# Editing an antibody against a Tsi6 domain-containing protein

The starting design is an antibody Fv that sits against a largely helical, acidic surface of a Tsi6 domain-containing protein from Nitrospirillum. Its heavy chain supplies salt bridges, hydrogen bonds and nonpolar contacts, while its light chain reaches a helix and a nearby loop. All structures and effects described here come from computer prediction rather than measurement, so real binding may differ.

Target: MSDDDDVHEGVIVPDLIRDALARCRRLREQWPDIATFASVHRQLDYLLKVATDPVADRSRLTDIVIGVQAAREVETIDPDLADLLHTINAWANAWAERLATLK

Starting design: VH: EVQLVESGGGLVQPGKSLKLSCEASGFTFSILEMHWVRQAPGRGLESVAYITYSSGDAKYADAVKGRFTVSRDNAKNLLFLQMNILKSEDTAMYYCARLLYRRSYWGQGTMVTVSS VL: DIQMTQSPSSLPASLGDRVTINCQASQDIDIFLNWYQQKPGKAPKLLIYYANNLKDGVPSRFSGSGSGRDSSFTISSLESEDIGSYYCQQSFVFPFTFGPGTKLEIK

The predicted pose of the binder on its target:
Amino acid sequence: MSDDDDVHEGVIVPDLIRDALARCRRLREQWPDIATFASVHRQLDYLLKVATDPVADRSRLTDIVIGVQAAREVETIDPDLADLLHTINAWANAWAERLATLK
Amino acid sequence: EVQLVESGGGLVQPGKSLKLSCEASGFTFSILEMHWVRQAPGRGLESVAYITYSSGDAKYADAVKGRFTVSRDNAKNLLFLQMNILKSEDTAMYYCARLLYRRSYWGQGTMVTVSS
Amino acid sequence: DIQMTQSPSSLPASLGDRVTINCQASQDIDIFLNWYQQKPGKAPKLLIYYANNLKDGVPSRFSGSGSGRDSSFTISSLESEDIGSYYCQQSFVFPFTFGPGTKLEIK
């Protein structure tokens, strides 16, 4: 039977989510009046649970909008965070597709 | 402007060690994730190691696991590759790189030759 | 690790030709496939990210397509400056593996 190490070996999404969270926390300190960073932070917290906990509630993956937020609101402020958000969003979409095919 | 500059390459005997460095500049808010990628003469590109900004999350290609260690000093914008128990197969140009989404920054490379 | 293959390994072509390079992955990598150009003695240069997105500053004669296991890269009209080696690279699972390369030469 596969274990958690086998599931996560080679997949960098949890690492990227942790980096995005750290960067987002710094931006919330610098720009406390931009509500988007709080929204991004909450979504990243959820995604980290999905990426690291095999029994996490995955029903809210379709509610993730960090890709739109990256393109519209984050890119001009922190293009590196925007690139992380785009990457994480693409993997979340691929994840949702895989879950739909498993039934 | 983003610049990545590798150093520390050279000629070394099999079984010996070598430490590569990469200095990054032009990033306003630090380096996120970093890669070491190598290319043997006349051959294709091969990923070697990956390290996140959080510095505890390093990953390695199977060919170098247990022999190479990647690390970073975020305050100084430095990335390192400690290469132990070098083999002739490790002979290559070594690049540091940032490979994320639409951004790809590469250094000029530093040559490592492992020969007796 | 995910194995990547490319065809052809060597591609002699004439100026103005349409050239196509194919890339296959050993497993489904969704859209996480990039294309690089490398000139002799230089570091690789990203051309296309996530299968079909052209990097800023890259000429529109370059394009990519594909998903899953199969991807392709096309130059619609070859120019002399396009000589070099081309690599596909998956960015789905570390290690991010590269194809063996396609050497593009002017006849």

Numbering is sequential along each chain. Binder residues are marked heavy or light, and all others belong to the target. Each mutant is made from and compared with the baseline, the best design so far.

## Mutant 1

Q: Heavy Tyr101 rests against Asp83 and His86, and heavy Arg103 forms a salt bridge with Asp83. What do heavy Tyr101Lys and heavy Arg103His do together?

A: The mutant is predicted to bind far more weakly and cannot be placed reliably. Losing the aromatic contact, the salt bridge or both may be responsible.

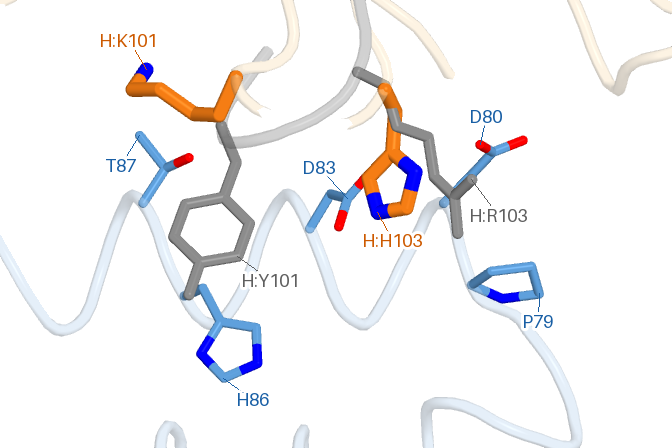
Heavy Tyr101Lys and Arg103His are overlaid on the baseline pose near Asp83 and His86, with old side chains gray, new ones orange and target residues blue. The close-ups each come from a single predicted structure, whose polar contacts are dashed; only those that persist from model to model count as bonds in the text.

## Mutant 2

Q: Heavy Leu100 touches Asp83, Leu84 and Thr87, while light Phe96 touches Ile12. How does heavy Leu100His with light Phe96Tyr fare?

A: It is a much poorer predicted binder, with an uncertain position. Both edits add polarity to nonpolar side chains at the interface, and either could be the cause.

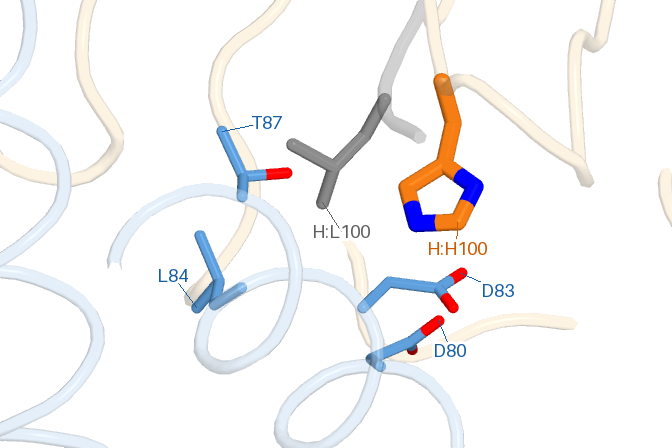
Heavy Leu100His is overlaid on the baseline pose beside Asp83, Leu84 and Thr87.

## Mutant 3

Q: Heavy Ser54 hydrogen-bonds to Asp19 through both backbone and side chain. What follows from heavy Ser54Arg?

A: The edit is predicted to be very harmful, and no dependable arrangement emerges. Arginine complements the charge of Asp19, but probably cannot reproduce serine's short hydrogen-bonding geometry.

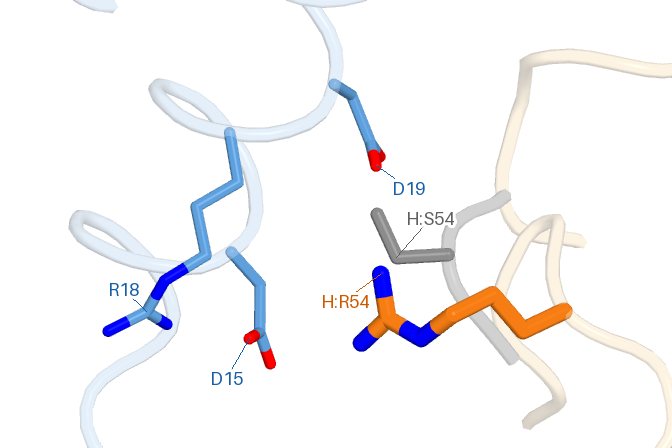
Heavy Ser54Arg appears with Asp15, Arg18 and Asp19.

## Mutant 4

Q: Heavy Tyr101 contacts Asp83 and His86, and light Phe94 shares a backbone hydrogen bond with Gly10. What happens with heavy Tyr101Phe plus light Phe94Leu?

A: Predicted binding is much weaker, and the new contacts are uncertain. The missing hydroxyl at heavy 101 or ring at light 94 may matter, but their effects cannot be separated.

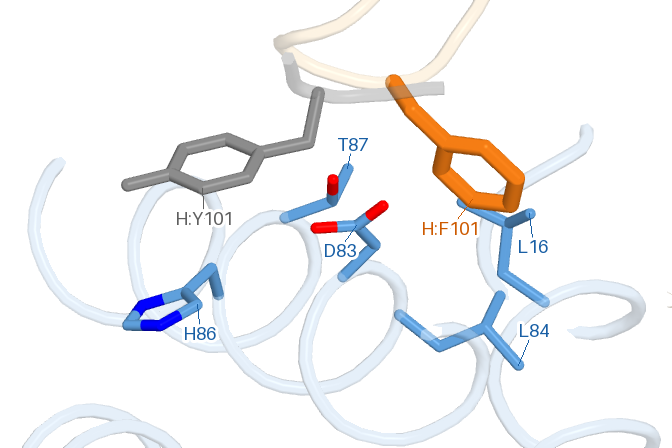
Heavy Tyr101Phe is shown near Asp83, His86 and Thr87.

## Mutant 5

Q: Heavy Thr52 lies against Asp15. How does heavy Thr52Tyr compare?

A: It is far inferior by the score and has no trustworthy placement. A large ring may not fit where the compact threonine sits.

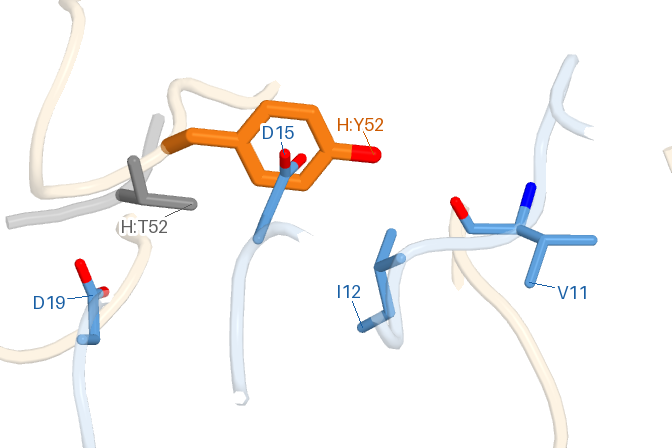
Heavy Thr52Tyr is overlaid on the baseline pose near Ile12, Asp15 and Asp19.

## Mutant 6

Q: What does heavy Tyr101His alone do at the contact with Asp83 and His86?

A: This mutant is a far poorer predicted binder, and its docking is unresolved. The smaller, more polar ring apparently cannot stand in for tyrosine, which is consistent with both paired edits here.

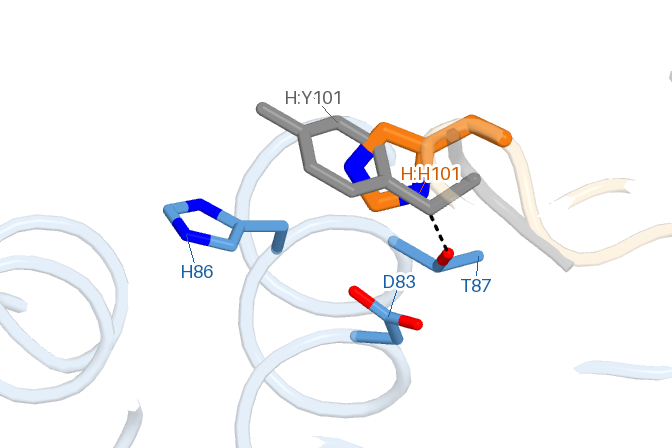
Heavy Tyr101His appears beside Asp83, His86 and Thr87.

## Mutant 7

Q: Heavy Ser54Lys replaces the hydroxyl that bonds to Asp19 with a flexible, positive side chain. What is the result?

A: Binding is predicted to be much weaker, with no reliable pose. As with arginine, opposite charge seems not to compensate for losing a small hydrogen-bond donor.

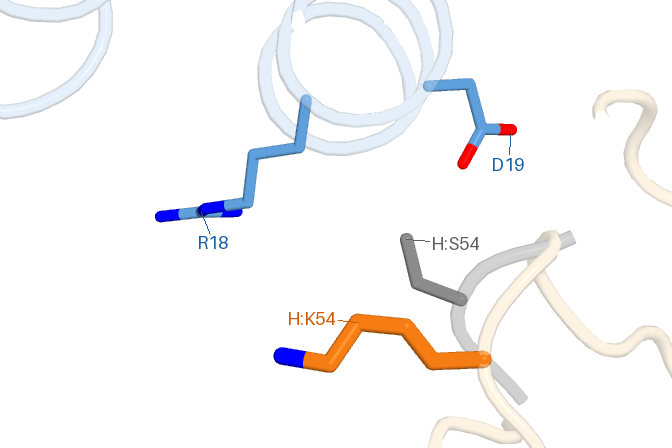
Heavy Ser54Lys is drawn with Arg18 and Asp19.

## Mutant 8

Q: Heavy Phe29 leans on Arg23 and hydrogen-bonds to it through the backbone. How does heavy Phe29Trp fare?

A: It is predicted to bind more tightly and becomes the baseline. Tryptophan loses that hydrogen bond but spreads across Arg23, Arg26, Leu27 and Asp78, and this broader coverage probably explains the gain. Elsewhere, heavy Arg103 gains a salt bridge to Glu75, while heavy Lys59 loses its bridge to Asp15 and light Phe94 its bond to Gly10.

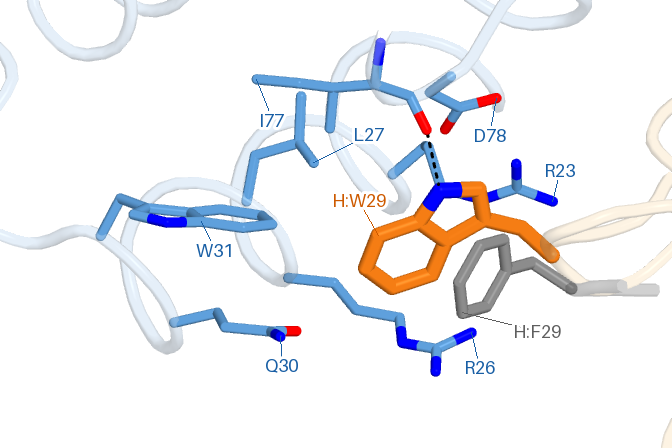
Heavy Phe29Trp is shown among Arg23, Arg26, Leu27 and Asp78.

## Mutant 9

Q: Heavy Leu32 touches Arg23, Asp80 and Leu84. What does heavy Leu32Tyr do?

A: The edit is predicted to be very harmful. Tyrosine keeps Asp80 and Leu84 but loses Arg23, and heavy Trp29 comes away from Arg26 and Leu27. The extra bulk likely unsettles the loop they share.

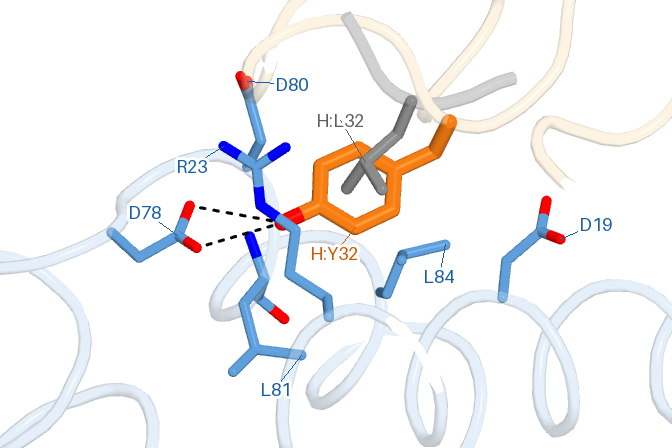
Heavy Leu32Tyr appears with Arg23, Asp80 and Leu84.

## Mutant 10

Q: Heavy Tyr53 and heavy Ser54 both hydrogen-bond to Asp19, and the tyrosine also bonds to Arg26. What comes of heavy Tyr53Trp with heavy Ser54Asp?

A: The pair is far inferior by the score, leaving the contacts uncertain. Aspartate may repel Asp19, and tryptophan lacks tyrosine's hydroxyl, so either could contribute.

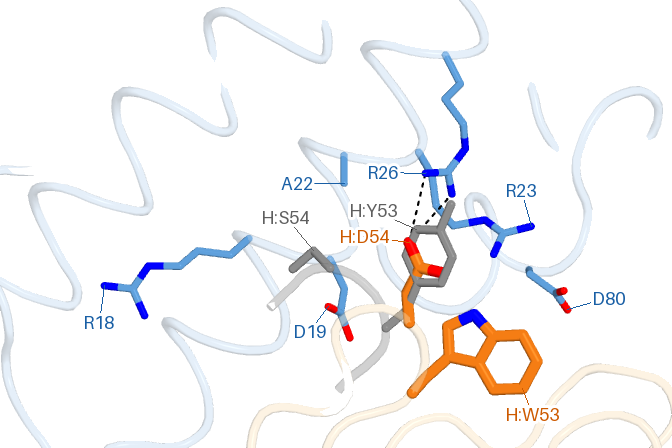
Heavy Tyr53Trp and Ser54Asp are drawn near Asp19, Arg23 and Arg26.

## Mutant 11

Q: Heavy Tyr50 now only grazes Val13. What is the effect of heavy Tyr50Ser?

A: The mutant is predicted to bind far more weakly. Serine makes no consistent target contact, and the binder shifts. The ring may support the shape of the binding site despite touching the target so little.

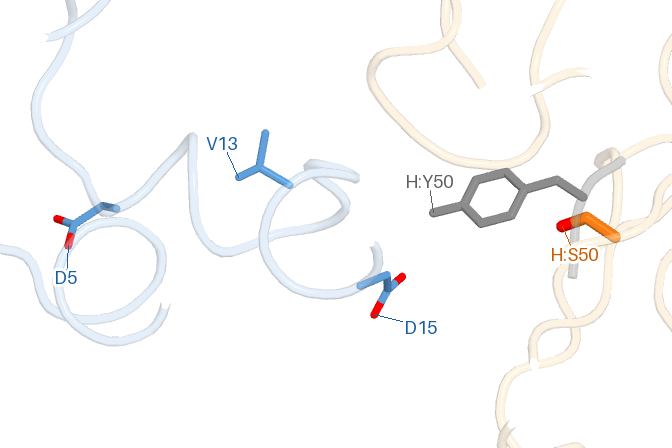
Heavy Tyr50Ser is shown with Asp5, Val13 and Asp15.

## Mutant 12

Q: Light Phe32 covers Ala90, Trp91 and Ala94. How does light Phe32Leu compare?

A: It is a poorer predicted binder. Leucine merely brushes Trp91, suggesting that this nonpolar patch needs the broad face of a ring.

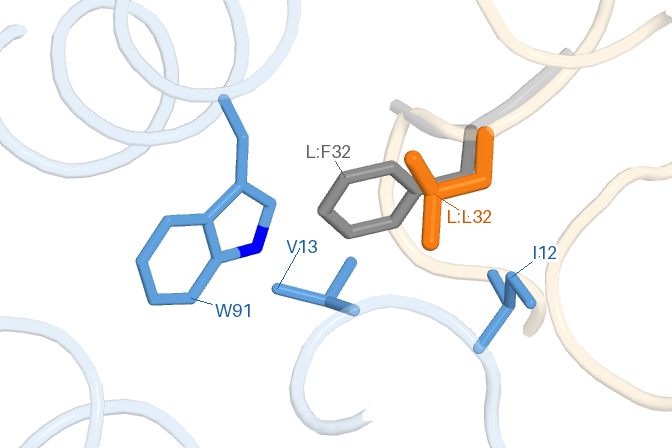
Light Phe32Leu appears near Ile12, Val13 and Trp91, with the baseline binder overlaid on the new pose.

## Mutant 13

Q: Heavy Arg102 forms salt bridges with Glu75 and Asp83, while light Phe94 has no consistent partner. What do heavy Arg102Lys and light Phe94Tyr do?

A: Together they are predicted to be helpful, and both join the baseline. Lysine keeps only the Glu75 bridge, while tyrosine meets Val13 and Leu16. Heavy Arg98 gains a bridge to Asp83 and heavy Thr52 a hydrogen bond to Asp15. These gains may outweigh the losses, though neither edit can be credited alone.

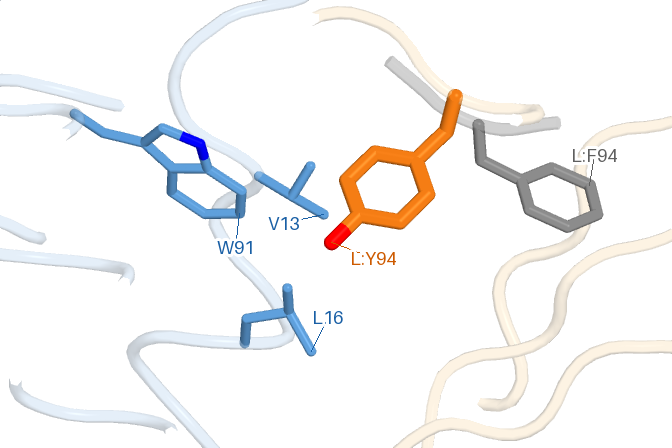
Light Phe94Tyr is drawn beside Val13, Leu16 and Trp91.

## Mutant 14

Q: Heavy Tyr50 skims Val13 and Leu16, and light Asp30 sits near the similarly charged Glu97. What follows from heavy Tyr50Phe plus light Asp30Asn?

A: The mutant is superior by the score and becomes the baseline. Phenylalanine settles against Leu16, while asparagine touches Ala94 and hydrogen-bonds to Glu97. Heavy Trp29 also gains a hydrogen bond to the Ile77 backbone. Relieved repulsion, closer nonpolar contact or both could be responsible.

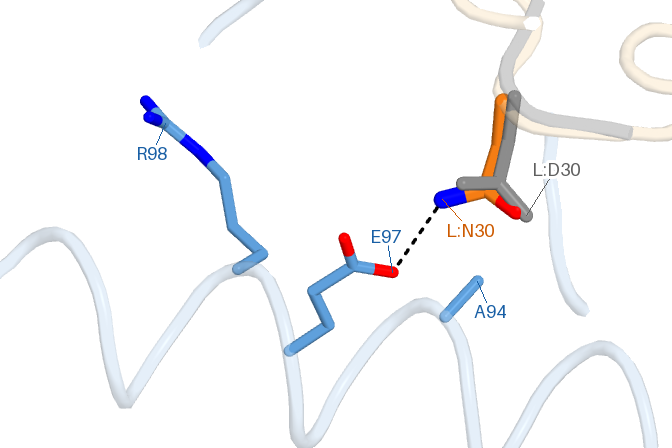
Light Asp30Asn is shown with the target's Ala94, Glu97 and Arg98.

## Mutant 15

Q: Heavy Ser54 now hydrogen-bonds to both Asp15 and Asp19. How does heavy Ser54Lys fare on this baseline?

A: It is predicted to bind more weakly, so serine stays. Lysine keeps the backbone bond to Asp19 and reaches Ala22, but forms no salt bridge. Losing serine's side-chain hydrogen bonds is the likely cost.

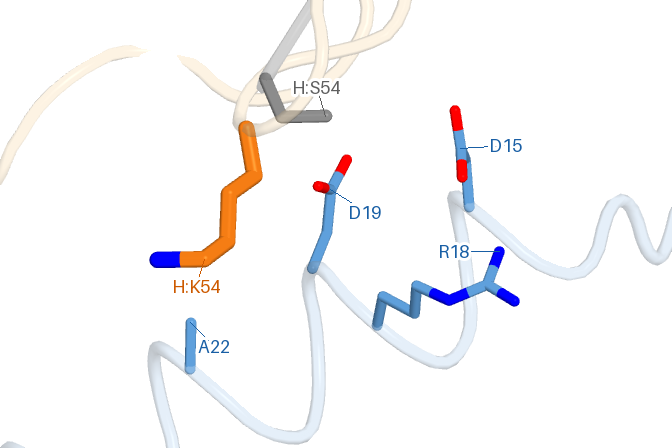
Heavy Ser54Lys appears with Asp15, Asp19 and Ala22.

## The best design

Mutant 14 is the best overall and a far better predicted binder than the start. It carries heavy Phe29Trp, Tyr50Phe and Arg102Lys, along with light Asp30Asn and Phe94Tyr.

Final design: VH: EVQLVESGGGLVQPGKSLKLSCEASGFTWSILEMHWVRQAPGRGLESVAFITYSSGDAKYADAVKGRFTVSRDNAKNLLFLQMNILKSEDTAMYYCARLLYKRSYWGQGTMVTVSS VL: DIQMTQSPSSLPASLGDRVTINCQASQDINIFLNWYQQKPGKAPKLLIYYANNLKDGVPSRFSGSGSGRDSSFTISSLESEDIGSYYCQQSFVYPFTFGPGTKLEIK

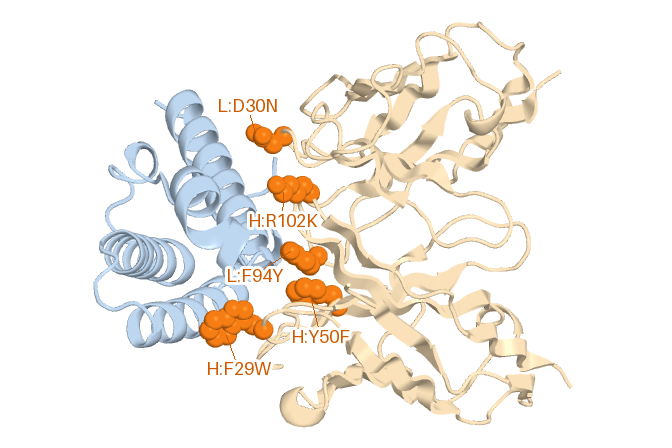
The whole complex shows the target in pale blue and the binder in pale orange, with side chains that differ from the start as orange spheres.

## What this target wants from a binder

The predictions favor aromatic side chains at several positions: tryptophan at heavy 29 across Arg23, Arg26 and Leu27, tyrosine at heavy 101 against Asp83 and His86, phenylalanine at light 32 by Trp91, and a ring at heavy 50. Tyrosine at light 94 and a neutral hydrogen-bond donor at light 30, facing Glu97, also appear favorable, though each is supported only as part of a pair.

In the favored design, positive side chains at heavy 98, 102 and 103 meet the acidic cluster of Glu75, Asp80 and Asp83. Asp15 and Asp19 instead seem to prefer small hydroxyl side chains at heavy 52 and 54. Leucines at heavy 32 and 100 both rest against Leu84.

The predictions argue against bulky rings at heavy 32 or 52, smaller side chains in place of the six-membered rings at heavy 50, heavy 101 or light 32, and long positive side chains at heavy 54, however inviting the neighboring acids look.